Student: The target is the co-chaperone DjlA N-terminal domain-containing protein from Verrucomicrobiaceae.

Target sequence: MTDHLASALLAAVSYIERRDVSEEIADEDVRVLEEIFHHLHLCSEAERECIRECARIVATQVTDARHRQSLSAVIENLDP

Starting nanobody: QVQLQESGGGLVQAGDSLRLSCAASGRTVVIYITGWFRQAPGKEREFVAGIRWIAGRTHYADFVKGRFTISRDNVKNTVYLQMNSLKPEDTAVYYCAASDGPYSGFSPGDFDYWGQGTQVTVSS

Here is the predicted structure of the unmutated complex.
């Protein structure tokens, strides 16, 4: 059964990680990602593992290499 | 909490290079940005370079003009400042600083942890 909160979060984070933007917007995007991961680091280990598992599942479903790489980055960033 | 230890400072001649290191220990929090500041006698501490944890994005003060490069070794928990084409104007105490706050800027007030500083002296 898919965790829809985790899936929604991954869709948003992956979108930010994959977009091509100006240097100025990229700087702001990194700050936004820091805020997101700050909250995820405050979650329980069980909650973070739920997100990791969801990311692994989505990675088997996407065909775009950059999309897949963004999901791997999410998993890595959950381990500070 | 985090303890920061700078190393690599020294006395060099104009045109020389130096590599500063900032080793982090005792880390119990996530560090979102590590930066280098410098302070010359009688001057205020000023931002030199910073590196963010996400994507390793780097930021430089305008006076750097491509002469300095900040980098990070996540395995060693160490951040470096490679300083090339040094000028006497670069003479200062260089401080490593870190922030455990997301969305932080590059003002001294945005940084929570500071090292003791390492002296860099560039003779003409």
């Amino acid at each position: 059964m898919t965790d829809h909160l985790a899936s929604a979060l991954l869709a948003a984070v992956s979108y930010i990680e994959r977009r091509d933007v100006s240097e100025e917007i990229a700087d702001e995007d990194v700050r936004v990602l820091e805020e997101i991961f700050h909250h995820l680091h405050l979650c329980s280990e069980a909650e973070r593992e739920c997100i990791r598992e969801c990311a692994r599942i989505v990675a088997t479903q996407v065909t775009d290499a950059r999309h897949r790489q963004s999901l791997s980055a999410v998993i890595e960033n959950l381990d500070p | 909490q985090v303890q920061l230890q700078e190393s690599g400072g020294g006395l060099v001649q104009a045109g020389d290079s130096l590599r500063l290191s900032c080793a982090a220990s005792g880390r119990t929090v996530v560090i979102y940005i590590t930066g280098w500041f410098r302070q010359a006698p009688g001057k205020e501490r000023e931002f030199v370079a910073g590196i963010r944890w996400i994507a390793g994005r780097t930021h430089y003060a305008d006076f750097v003009k491509g002469r300095f490069t900040i980098s990070r070794d996540n395995v060693k928990n160490t951040v470096y400042l490679q300083m090339n084409s040094l000028k006497p104007e670069d003479t200062a105490v260089y401080y490593c600083a870190a922030s455990d706050g997301p969305y932080s800027g590059f003002s001294p007030g945005d940084f929570d942890y500071w090292g003791q500083g390492t002296q860099v002296t560039v003779s003409s």

Tutor: All structures and binding effects here are model predictions, and experiments might show something different.

Student: Numbering each chain sequentially, with no antibody scheme, what does asparagine in place of the binder's Tyr32 do in CDR1?

Tutor: It is predicted to weaken binding greatly. The tyrosine lies against target Glu34 and His38 and hydrogen-bonds to His41. With asparagine, no reliable complex emerges, probably because it lacks the ring's surface and reach. The starting design remains the baseline.

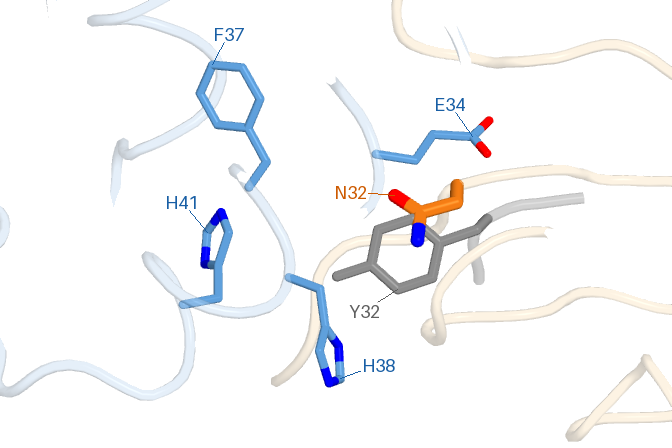
Asparagine in place of binder Tyr32 near target Glu34, His38 and His41, with the old side chain gray, the new one orange and target residues blue. In every panel, a dashed line is a polar contact in that particular model; the text goes by what most predictions agree on, which may be fewer bonds.

Student: What about tryptophan in place of the binder's Val30, also in CDR1?

Tutor: That is computed to be favorable. Valine touches target His41 and Pro80, while tryptophan also reaches Arg48, Leu78 and Asp79. Its broad ring seems to bridge the helix and the target's tail. Binder Ile54 also gains a backbone hydrogen bond to target Asn77, though some CDR3 packing is lost. This becomes the baseline.

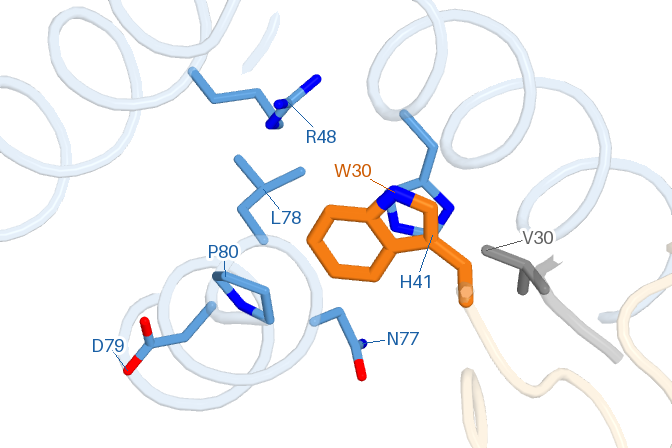
Tryptophan in place of binder Val30, with target His41, Arg48 and Leu78 to Pro80.

Student: Next, threonine in place of Ile54 in CDR2, with glutamate in place of Tyr103 in CDR3?

Tutor: The pair is predicted to destabilize the complex severely, leaving its arrangement uncertain. In the baseline, Ile54 nestles against target Leu33, Glu34, Phe37 and Asn77, and Tyr103 meets target Glu34 and Glu35. Threonine offers less nonpolar surface, and glutamate may be repelled by those acids, but their effects cannot be separated.

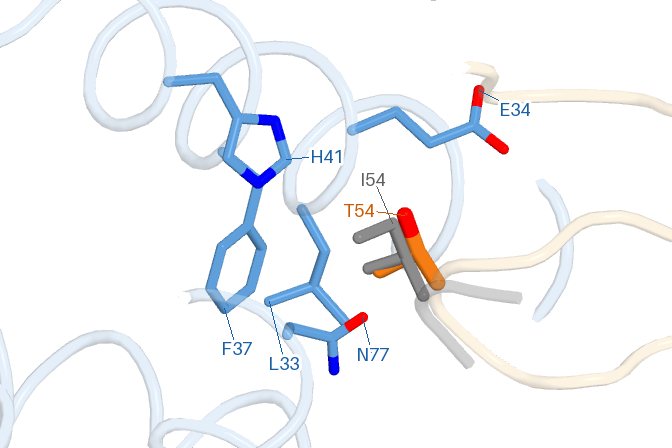
Threonine in place of binder Ile54, with target Leu33, Phe37 and Asn77.

Student: And valine in place of Ile54, with glycine in place of Tyr103?

Tutor: Predicted binding is essentially unchanged, so the baseline stays. Valine loses the packing against target Asn77 but keeps the backbone hydrogen bond to it, and still touches Leu33, Glu34 and Phe37. Glycine gives up target Glu35 yet preserves the backbone hydrogen bond to Glu34, suggesting that the ring at 103 is dispensable.

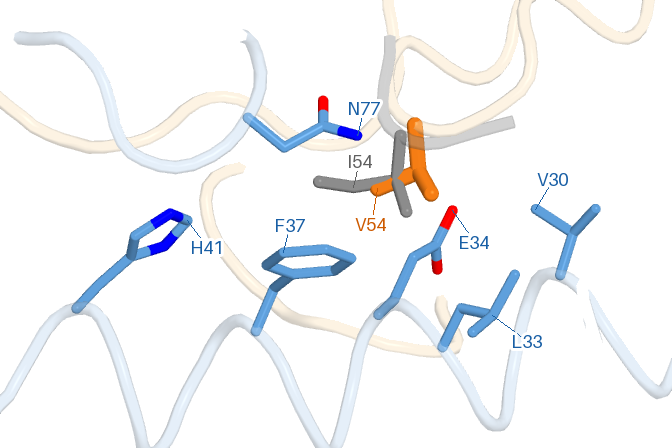
Valine in place of binder Ile54, with target Leu33, Glu34, Phe37 and Asn77.

Student: How does aspartate in place of Tyr32 fare?

Tutor: This candidate is predicted to bind far more weakly, and cannot be placed reliably on the target. Like asparagine, aspartate is probably too short to replace the ring against target His38 and His41. It would also bring negative charge near target Glu34.

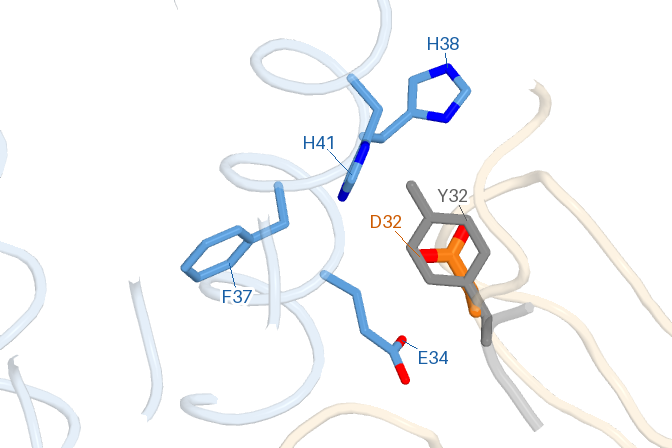
Aspartate in place of binder Tyr32, with target Glu34, His38 and His41.

Student: What happens with glutamine in place of Ile54?

Tutor: The mutation is computed to be highly unfavorable, and no dependable binding geometry remains. Isoleucine covers target Leu33 and Phe37, where a polar amide would probably give up water without finding good hydrogen-bond partners.

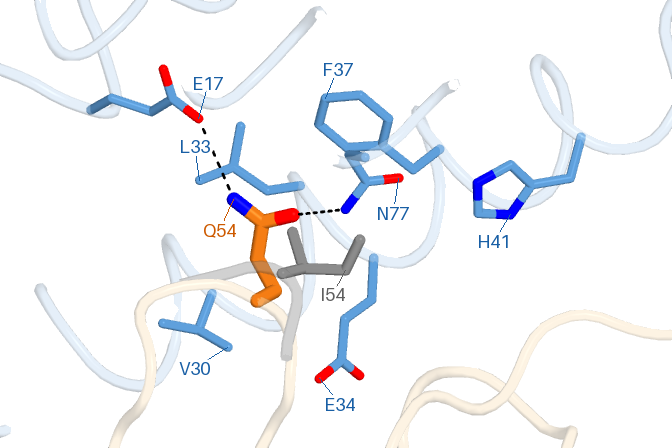
Glutamine in place of binder Ile54, with target Leu33, Phe37 and Asn77.

Student: Suppose we put isoleucine in place of Trp30, leucine in place of Arg52, methionine in place of Trp53 and leucine in place of Ala55.

Tutor: Together they are predicted to weaken binding drastically, with no trustworthy complex to inspect. The candidate gives up the large ring at 30 and Arg52's salt bridge to target Glu34. Leucine may also crowd the spot where Ala55 meets target Val30, while Trp53 only grazes target Asn77. No single mutation can be blamed.

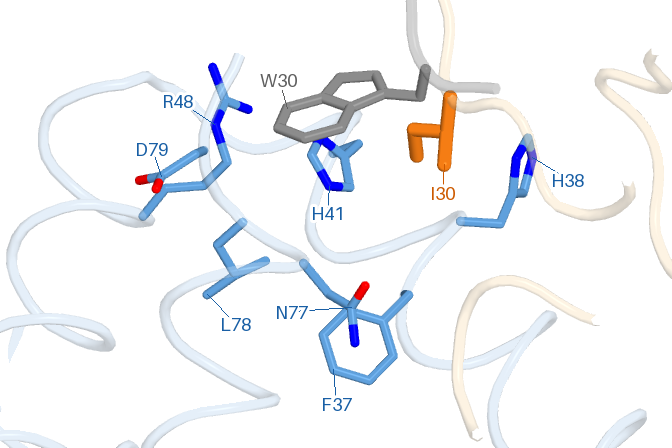
Isoleucine in place of binder Trp30, with target His41, Arg48, Leu78 and Asp79.

Student: What about isoleucine in place of Thr28, serine in place of both Tyr32 and Arg57, and lysine in place of Tyr103?

Tutor: This set is computed to be very unfavorable, and the docking becomes uncertain. Serine can likely replace neither Tyr32's ring nor Arg57's salt bridges to target Glu23 and Asp27. Any effect of changing Thr28, beside target Pro80, or Tyr103, beside target Glu35, is hidden among the others.

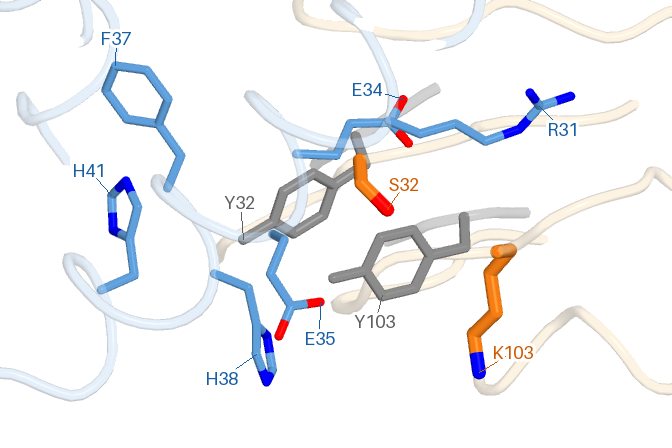
Serine in place of binder Tyr32 and lysine in place of Tyr103, with target Glu34, Glu35, His38 and His41.

Student: And lysine in place of Ile54?

Tutor: Lysine is predicted to destabilize the complex greatly, leaving no convincing fit. Although target Glu34 is nearby, the isoleucine also rests on target Leu33 and Phe37, and burying a charge against them is probably costly.

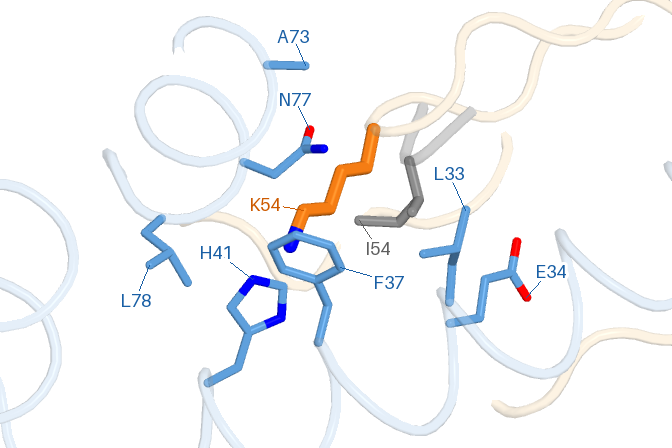
Lysine in place of binder Ile54, overlaid on the baseline pose, with target Leu33, Glu34 and Phe37.

Student: Now glutamine in place of Trp30, histidine in place of Tyr32, aspartate in place of Arg52 and tryptophan in place of Arg57?

Tutor: The candidate is predicted to bind much more weakly, with no well-defined position on the target. Both CDR1 side chains shrink, and the arginines that pair with target Glu23, Asp27 and Glu34 disappear. Aspartate at 52 may even repel Glu34. Any of these could contribute.

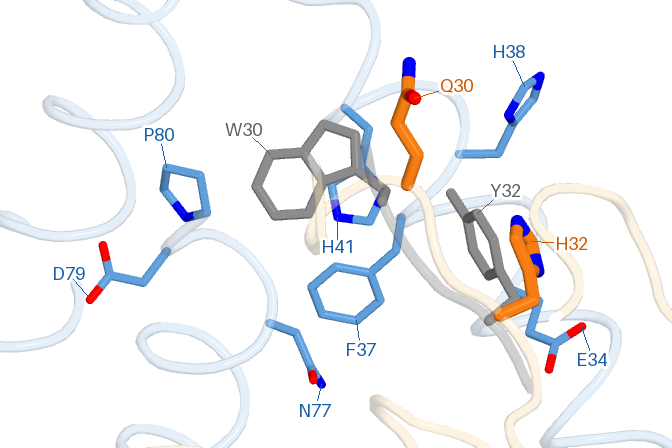
Glutamine in place of binder Trp30 and histidine in place of Tyr32, overlaid on the baseline pose, with target His38, His41 and Pro80.

Student: What do serine in place of Tyr103 and tyrosine in place of Phe106 do in CDR3?

Tutor: They are predicted to strengthen binding, and both carry forward. Tyr103 has a backbone hydrogen bond to target Glu34 and touches Glu35, whereas serine only brushes Glu34 here. Neither residue at 106 makes lasting target contact. Binder Arg52 and Pro102 gain packing against Glu34, so the loops may settle better, but neither mutation can take the credit alone.

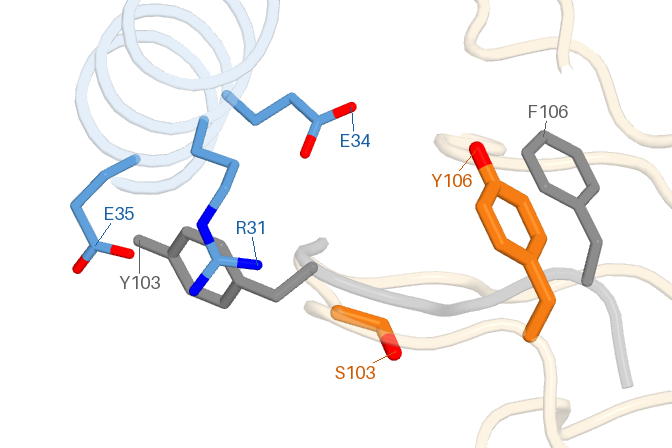
Serine in place of binder Tyr103 and tyrosine in place of Phe106, with target Arg31, Glu34 and Glu35.

Student: Then tryptophan in place of Tyr32, with lysine in place of Pro102?

Tutor: That pair is computed to be strongly unfavorable, and yields no credible arrangement. Tryptophan is aromatic but bulkier, and lacks the hydroxyl that likely makes Tyr32's hydrogen bonds to target His41 and the His38 backbone. Lysine removes a rigid proline lying against target Glu34 and His38. Either could be responsible.

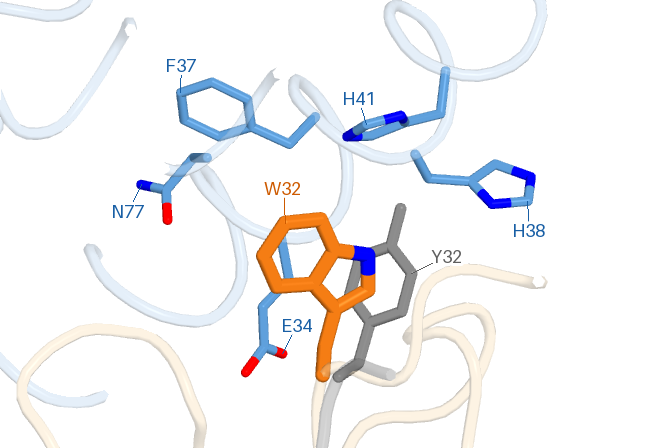
Tryptophan in place of binder Tyr32, with target Glu34, His38 and His41.

Student: How about threonine in place of Ile54, leucine in place of Arg57, lysine in place of His59 and arginine in place of Ser104?

Tutor: These are predicted to weaken binding, though the complex holds. Threonine still touches target Leu33 and Phe37 but no longer packs against Glu34 or Asn77. Leucine contacts target Asp27 and Val30 without the salt bridges to Glu23 and Asp27, and Lys59 loses histidine's faint touch on Asp27. Arg104 adds a backbone hydrogen bond to target Arg31, apparently too little to compensate.

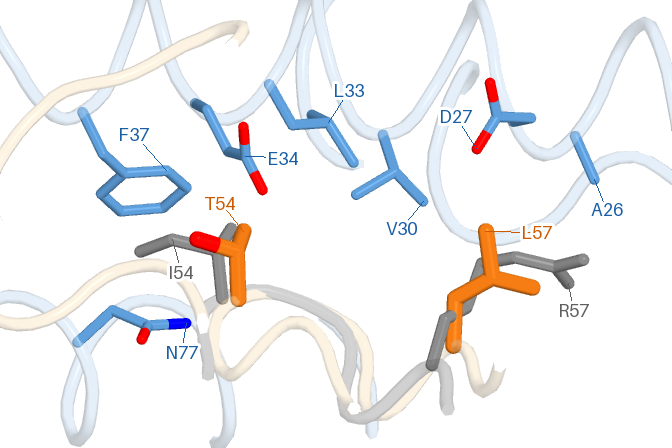
Threonine in place of binder Ile54 and leucine in place of Arg57, with target Asp27, Val30, Leu33 and Phe37.

Student: What if valine goes back in place of Trp30?

Tutor: The reversal is predicted to destabilize the complex markedly. Valine keeps target His41 and Pro80 but loses Asn77, Leu78 and Asp79. Binder Ile54 also loses its hold on target Asn77, which suggests that the tryptophan helps seat CDR2.

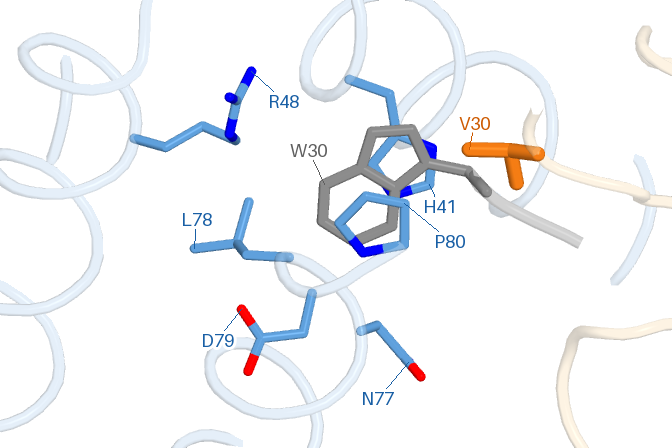
Valine in place of binder Trp30, with target His41 and Asn77 to Pro80.

Student: And valine in place of Ser103, with arginine in place of Ser104?

Tutor: The computed effect is about neutral, so the baseline is retained. Valine gains packing and a backbone hydrogen bond with target Glu34, while binder Arg52 loses its packing there, perhaps an even trade. Ser104 only skims target Arg31, and arginine finds no consistent partner.

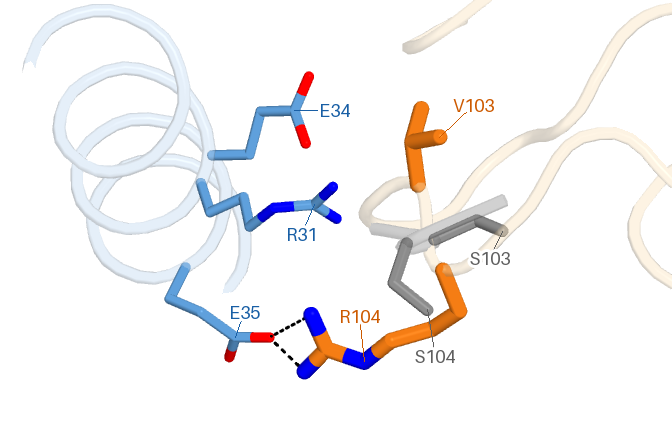
Valine in place of binder Ser103 and arginine in place of Ser104, with target Arg31, Glu34 and Glu35.

Student: What about valine in place of the binder's Thr34, leucine in place of Trp53, serine in place of Gly101 and arginine in place of Ser107?

Tutor: This candidate is predicted to bind more tightly and becomes the baseline. Position 53 grazes target Asn77 before and after, and the others make no persistent target contact. Elsewhere, binder Tyr32 gains a hydrogen bond to target His38, and Arg57 gains one to the target's Glu23 backbone. The effect seems indirect, and the contacts do not reveal which mutation causes it.

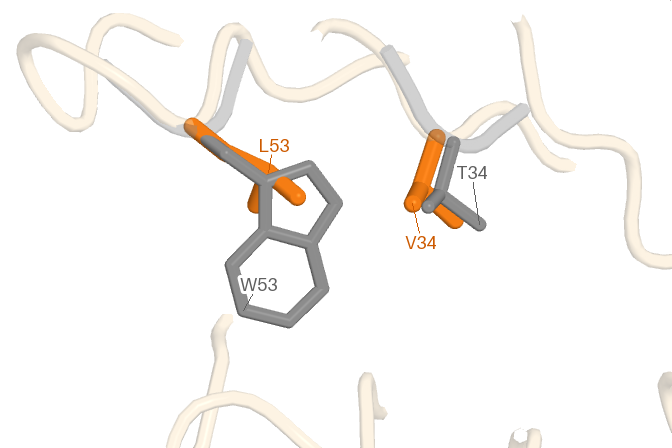
Leucine in place of binder Trp53 and valine in place of Thr34, with no target residue close enough to draw.

Student: Next, asparagine in place of Tyr32, aspartate in place of both Ile33 and Ile54, and threonine in place of Pro102?

Tutor: The combination is computed to be severely unfavorable, with no reliable bound structure. It strips away Tyr32's ring, Ile54's nonpolar surface and Pro102's fit against target Glu34, Glu35 and His38. Both aspartates could also repel target Glu34, although Ile33 hardly reaches it. Their separate shares are unknown.

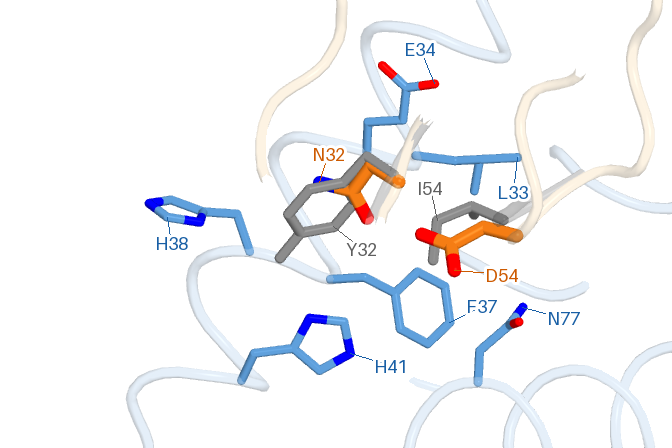
Aspartate in place of binder Ile54 and asparagine in place of Tyr32, overlaid on the baseline pose, with target Glu34, Phe37 and His41.

Student: And leucine in place of Trp30?

Tutor: Leucine is predicted to weaken binding sharply. It keeps target His41 but loses Leu78, Asp79 and Pro80, and binder Tyr32 loses its contact with His41. As with valine, being nonpolar seems insufficient without the ring's breadth.

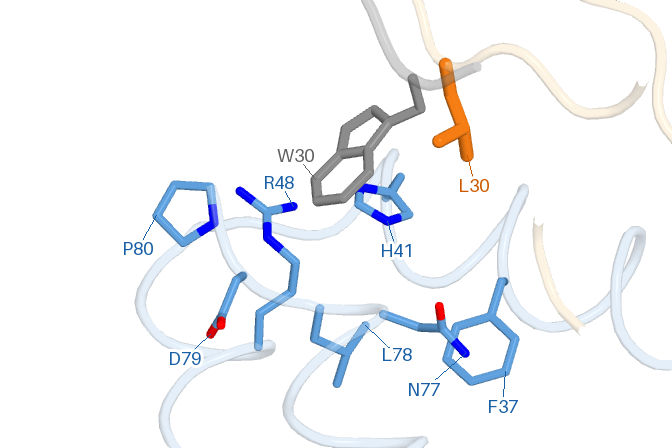
Leucine in place of binder Trp30, with target His41 and Leu78 to Pro80.

Student: Which design comes out best overall?

Tutor: The baseline carrying Trp30, Val34, Leu53, Ser101, Ser103, Tyr106 and Arg107, which is predicted to bind far more tightly than the start.

Its sequence: QVQLQESGGGLVQAGDSLRLSCAASGRTVWIYIVGWFRQAPGKEREFVAGIRLIAGRTHYADFVKGRFTISRDNVKNTVYLQMNSLKPEDTAVYYCAASDSPSSGYRPGDFDYWGQGTQVTVSS

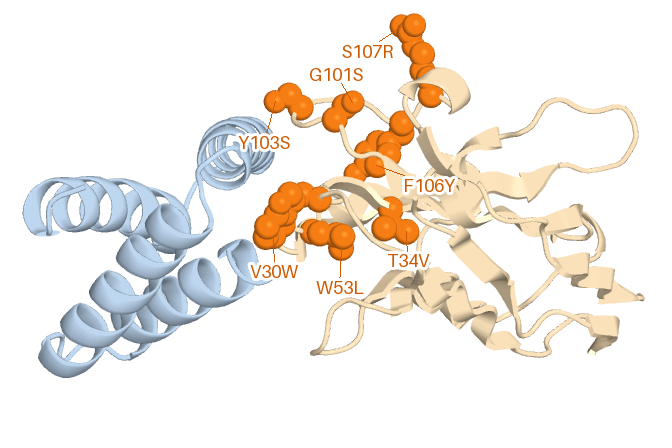
The whole final complex, with the target pale blue, the binder pale orange and side chains that differ from the start as orange spheres.

Student: So what does this target want from a binder?

Tutor: The predictions favor tryptophan at binder position 30, spanning target His41 and Leu78 to Pro80, and tyrosine at 32, hydrogen-bonding to target His38 and His41. At 54 they favor a branched nonpolar residue against target Leu33 and Phe37: isoleucine, or possibly valine.

They also support keeping binder Arg52 opposite target Glu34, Arg57 opposite target Glu23 and Asp27, and Pro102 against target His38, although these change only alongside other mutations. Position 103 is more forgiving, and in the final model its serine hydrogen-bonds with target Arg31, Glu34 and Glu35.

The predictions argue against smaller side chains at binder position 30, short polar ones at 32, polar or charged ones at 54 and, less certainly, added negative charge near the target's acidic helix.